# Designing a minibinder for a YbaK/EbsC family protein

The target is a YbaK/EbsC family protein from Bacteroidaceae.

Target sequence: MEPPYKLILEKLEELEIPILKAFHEPIMTVEDGESVAQALNVRPSKCVLASSRKREFVLIMADGKRQLPLKKISEQIGCSRLSFASSDDLKKMLNTMAGAVSPLGLMFDCDKKVSFVIDKSILNQQYVLCHPNENSSTLKIKTLDLLNRFLPGIDHPDYITFE

Starting binder: QASAAAASDFRNAVVIRDEDLNVVIVLRVGKNMSPRDLEIWKELFKDSNFVAYLIRKAEKLEEKGVSPADIARAAREVIQKAIKKKKQ

All structures and outcomes here are computed predictions, untested by experiment.

## V23I and A69R

Is the V23I/A69R mutant predicted to lose affinity for the target?

No, it is predicted to gain affinity. Binder position 23, on strand 3, rests against target F23 before and after, and isoleucine may cover that ring more fully. On binder helix 3, A69 only grazes target E134 and S136, whereas R69 reaches target P26. Either change could be responsible, and the mutant becomes the parent for what follows.

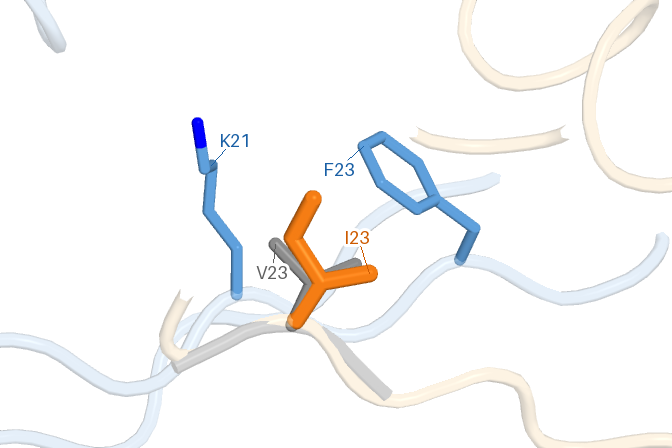
V23I beside target K21 and F23, with the old side chain gray, the new one orange and target residues blue. Here and below, any dashes link polar atoms that lie close in one sampled model; only those that persist from model to model count as bonds in the text.

## V15A and R28K

Might V15A with R28K be expected to bind more poorly?

No, it should bind better. Alanine on binder strand 2 still meets target A39, and lysine on strand 3 keeps the salt bridge to target D32. Binder E62 gains contacts with target Y5 and K21. Smaller side chains may seat the binder more closely against the target helix, though their effects cannot be separated. Both are kept.

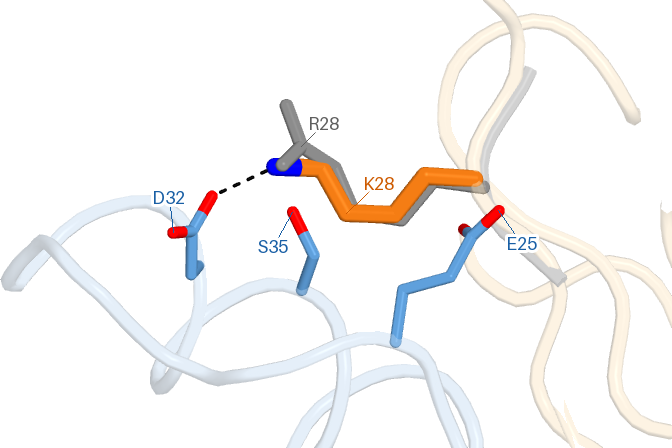
R28K with target E25, D32 and S35.

## F10V

Does F10V improve predicted binding?

Yes, predicted binding goes up. F10, on binder strand 1, has no lasting target contact, but valine nestles against target Q38 and A39. Neighboring binder R11 gains a salt bridge to target E34 and backbone hydrogen bonds with S35 and Q38. A few contacts fade elsewhere, yet the compact side chain seems to let this segment settle onto the helix. V10 joins the parent.

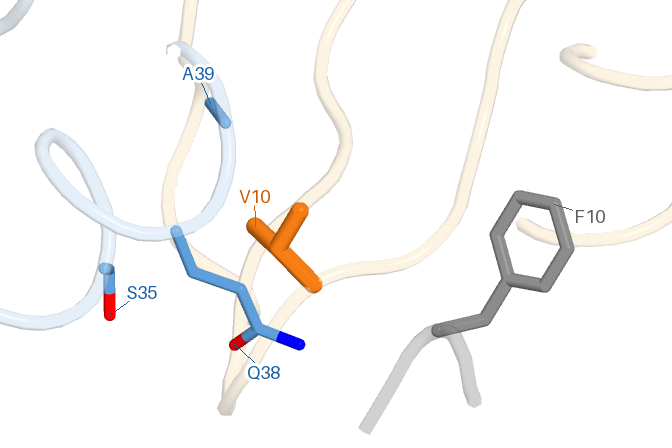
F10V with target S35, Q38 and A39, the old binder laid onto the new pose.

## I23W

Does the I23W mutant lose affinity in the prediction?

Yes, the predicted loss is large. Tryptophan touches target K21 as well as F23, but binder V24 loses target L40 and binder E62 stops packing against K21. The bulky ring probably disturbs the fit around the paired binder and target strands. The parent keeps I23.

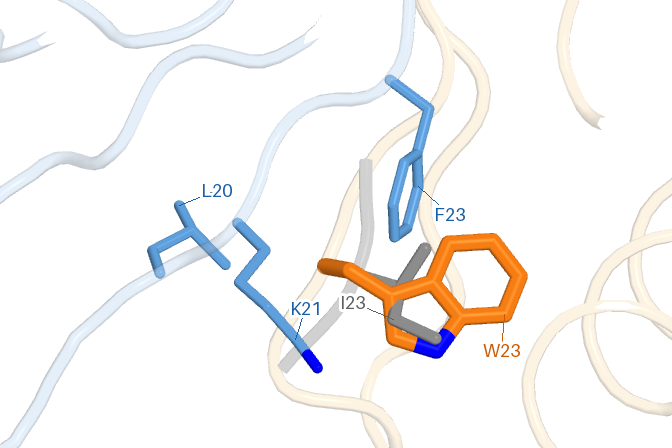
I23W with target L20, K21 and F23.

## G30P

Would G30P be expected to weaken binding?

No, binding should be similar. Neither residue at this binder loop position makes steady contact with the target, and the loop apparently tolerates proline's rigidity. The parent is unchanged.

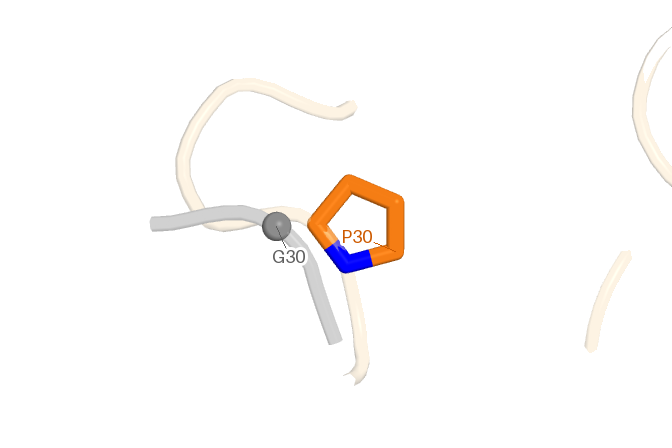
G30P, with no target residue near enough to be drawn.

## I23V

Is I23V predicted to make the binder bind better?

No, it is predicted to bind worse. Valine still lies against target F23, so the contacts alone do not explain the drop. Given the tryptophan result, isoleucine seems to fill a space that valine underfills and tryptophan crowds. I23 stays.

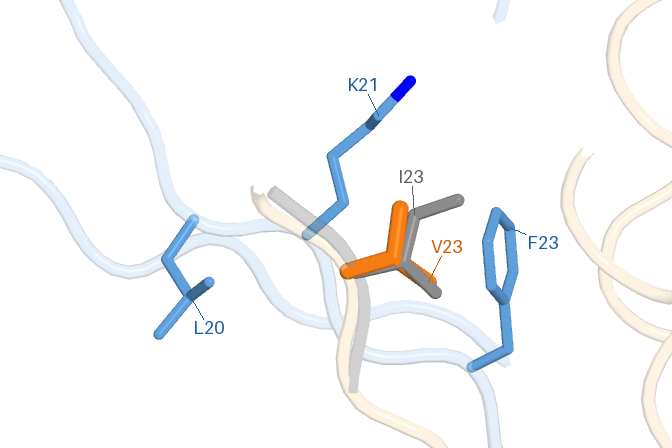
I23V with target L20, K21 and F23.

## V26I and A72M

Does the V26I/A72M mutant lose predicted affinity?

Yes, predicted affinity falls. On binder strand 3, I26 keeps its backbone bond to target F23 and adds A39 to its contact with V36. On helix 3, M72 adds target F23 to H24 and E25. However, binder R11 and N12 lose hydrogen bonds to the target helix, perhaps because added bulk shifts the binder. Neither change can be blamed alone, and neither is kept.

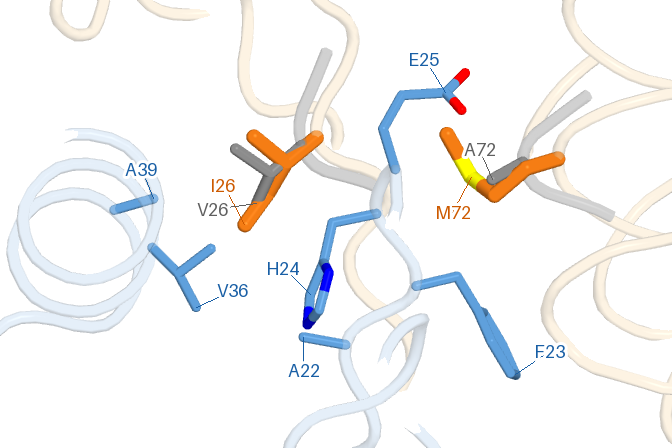
V26I and A72M with target A22, F23, H24, E25, V36 and A39.

## L27I

Might L27I be expected to bind more poorly?

No, similar binding is expected. Both residues at this position on binder strand 3 merely brush target E25, so moving the side chain's branch probably matters little. The parent retains leucine.

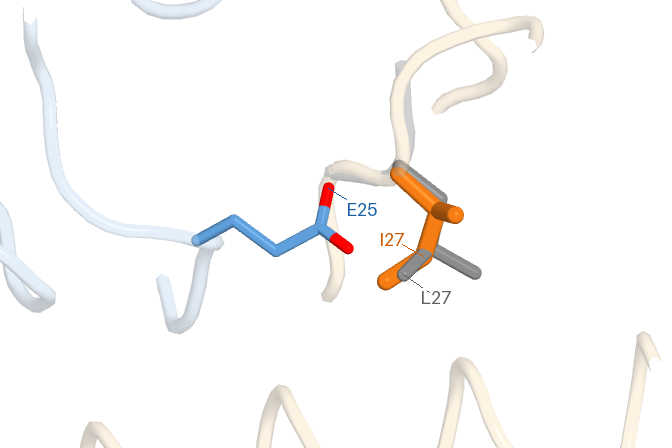
L27I with target E25.

## A13N and A72S

Do A13N and A72S together improve predicted binding?

No, the mutant should bind worse. N13, on binder strand 2, presses on target S35, which alanine hardly reaches. S72 hydrogen-bonds to the backbone of target H24 but gives up E25. Meanwhile, binder V10 loses target A39, and R11 loses its bonds to E34 and S35. The new polar groups may not repay these losses, and both changes are dropped.

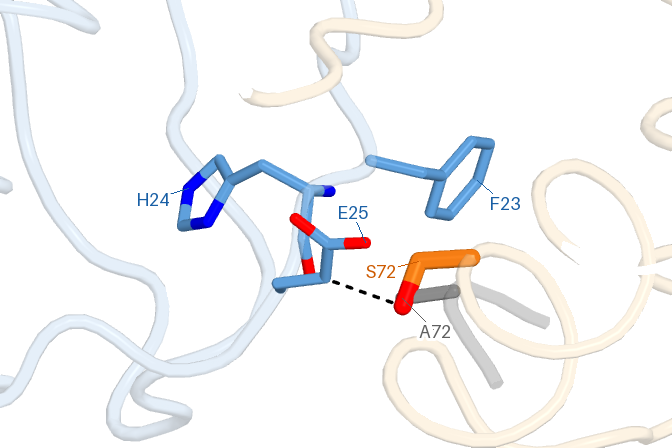
A72S with target F23, H24 and E25.

## A72Y

Is the A72Y mutant predicted to lose affinity?

No, predicted affinity is roughly preserved. Tyrosine lies against target H24 and E25, as alanine does, so this position evidently has room for a ring. Gains elsewhere may offset losses such as the salt bridge from binder R76 to target E25. The parent keeps A72.

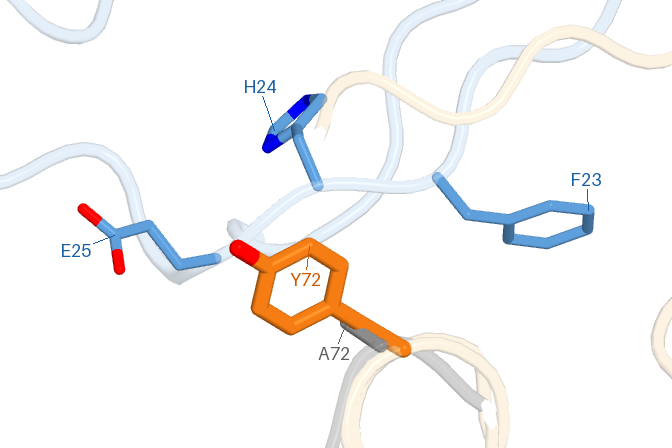
A72Y with target F23, H24 and E25.

## K28E and P68S

Might K28E with P68S be expected to bind more poorly?

Yes, much poorer binding is expected. Binder E28 loses the salt bridge to target D32 and would probably repel it. On helix 3, P68 fits among target Y5, F23, E134, S136 and S137; serine hydrogen-bonds to E134 but loses Y5 and S137. Either disruption could be costly, and both changes are discarded.

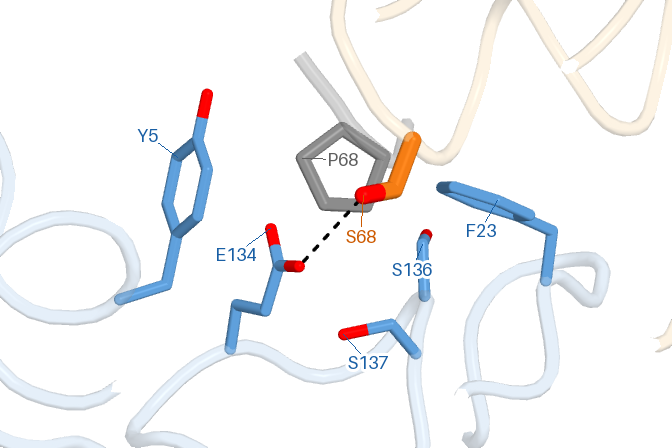
P68S with target Y5, F23, E134, S136 and S137.

## R69T

Does R69T raise predicted affinity?

No, it stays about the same. Binder R69 now only skims target P26 and the E134 to S136 loop. Threonine hydrogen-bonds to E134 and S136, but such bonds may simply replace those made with water. R69 remains.

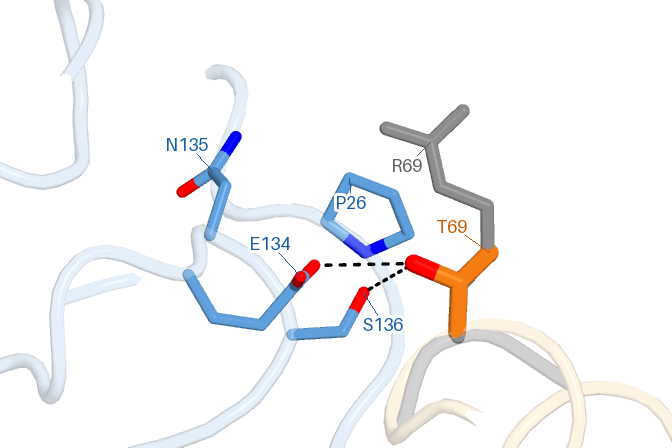
R69T with target P26, E134, N135 and S136.

## A15E and V26T

Does the A15E/V26T mutant lose affinity in the prediction?

Yes, predicted affinity falls sharply. Binder E15 scarcely reaches target A39, against which alanine fits. T26 keeps the backbone bond to target F23 but trades V36 for A39, and binder R11 loses bonds to the target helix. Polar groups probably suit this nonpolar patch badly, though neither change is tested alone. The parent stands.

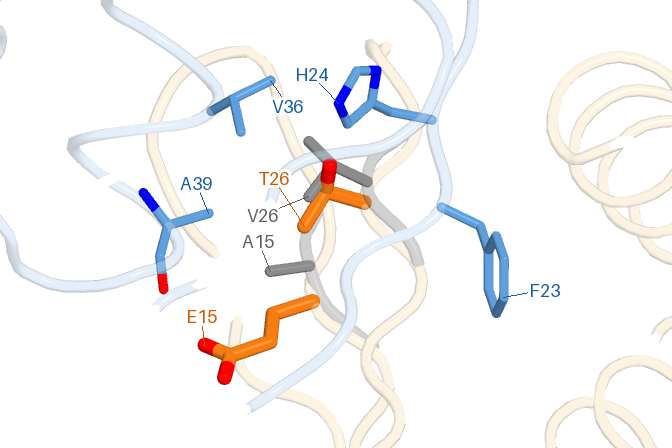
V26T and A15E with target F23, H24, V36 and A39.

## V10Y and R69Q

Would V10Y with R69Q be expected to weaken binding?

Yes, weaker binding is expected. Binder Y10 keeps target Q38 but loses A39, and R11 loses its bonds to E34, S35 and Q38. Binder Q69 rests on target P26. The earlier gain from F10V makes the ring at position 10 the likelier cause, without proving it. Neither change is kept.

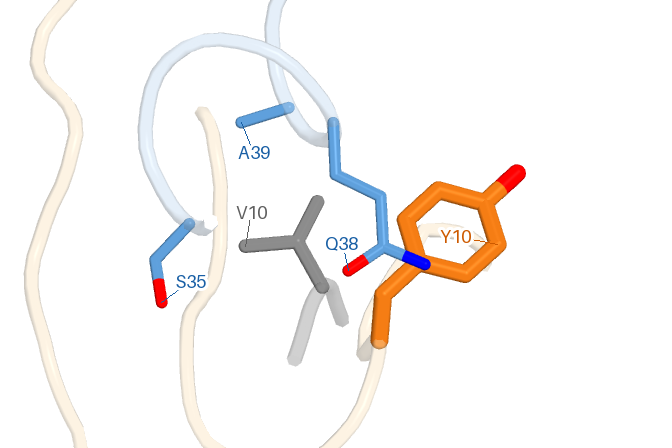
V10Y with target S35, Q38 and A39.

## R11G and E62D

Do R11G and E62D improve predicted binding?

Yes, predicted binding goes up. In its binder loop, G11 gives up salt bridges to target E31 and E34 and a bond to S35, keeping the backbone bond to Q38. Binder V10 and N12 gain hydrogen bonds to target S35, and N12 switches another from E31 to D32, perhaps helped by glycine's flexibility. On helix 2, the shorter D62 retains the salt bridge to target K21 and the contact with F23. The pair shares the credit and is kept.

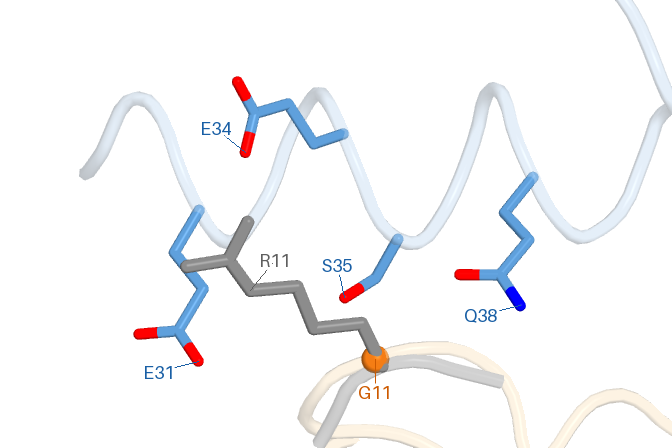
R11G with target E31, E34, S35 and Q38.

## What this target wants from a binder

The best design carries F10V, R11G, V15A, V23I, R28K, E62D and A69R. It is predicted to bind far better than the starting binder, with a confidently modelled interface.

Final binder: QASAAAASDVGNAVAIRDEDLNIVIVLKVGKNMSPRDLEIWKELFKDSNFVAYLIRKAEKLDEKGVSPRDIARAAREVIQKAIKKKKQ

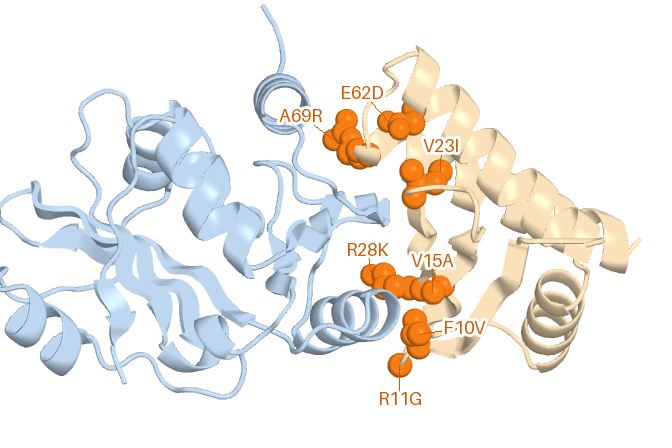
The final complex, with the target pale blue, the binder pale orange and side chains that differ from the start as orange spheres.

The predictions favor a binder strand whose backbone pairs with target K21 and F23 through N22, V24 and V26, while binder I23, P68 and I71 surround the F23 ring. Against the target helix, they favor compact nonpolar residues at binder positions 10, 15 and 26, with a flexible, hydrogen-bonding segment from 10 to 12. Complementary charges complete the interface: binder K28 with target D32, binder D62 with target K21, and binder R76 with target E25.

They disfavor valine and especially tryptophan at binder position 23, and aromatic rings at 10. Judging from paired changes, polar residues at 15 and 26, an acid at 28 and serine in place of P68 are also best avoided. Positions 27, 30, 69 and 72 each tolerate the single change tried, with no predicted gain.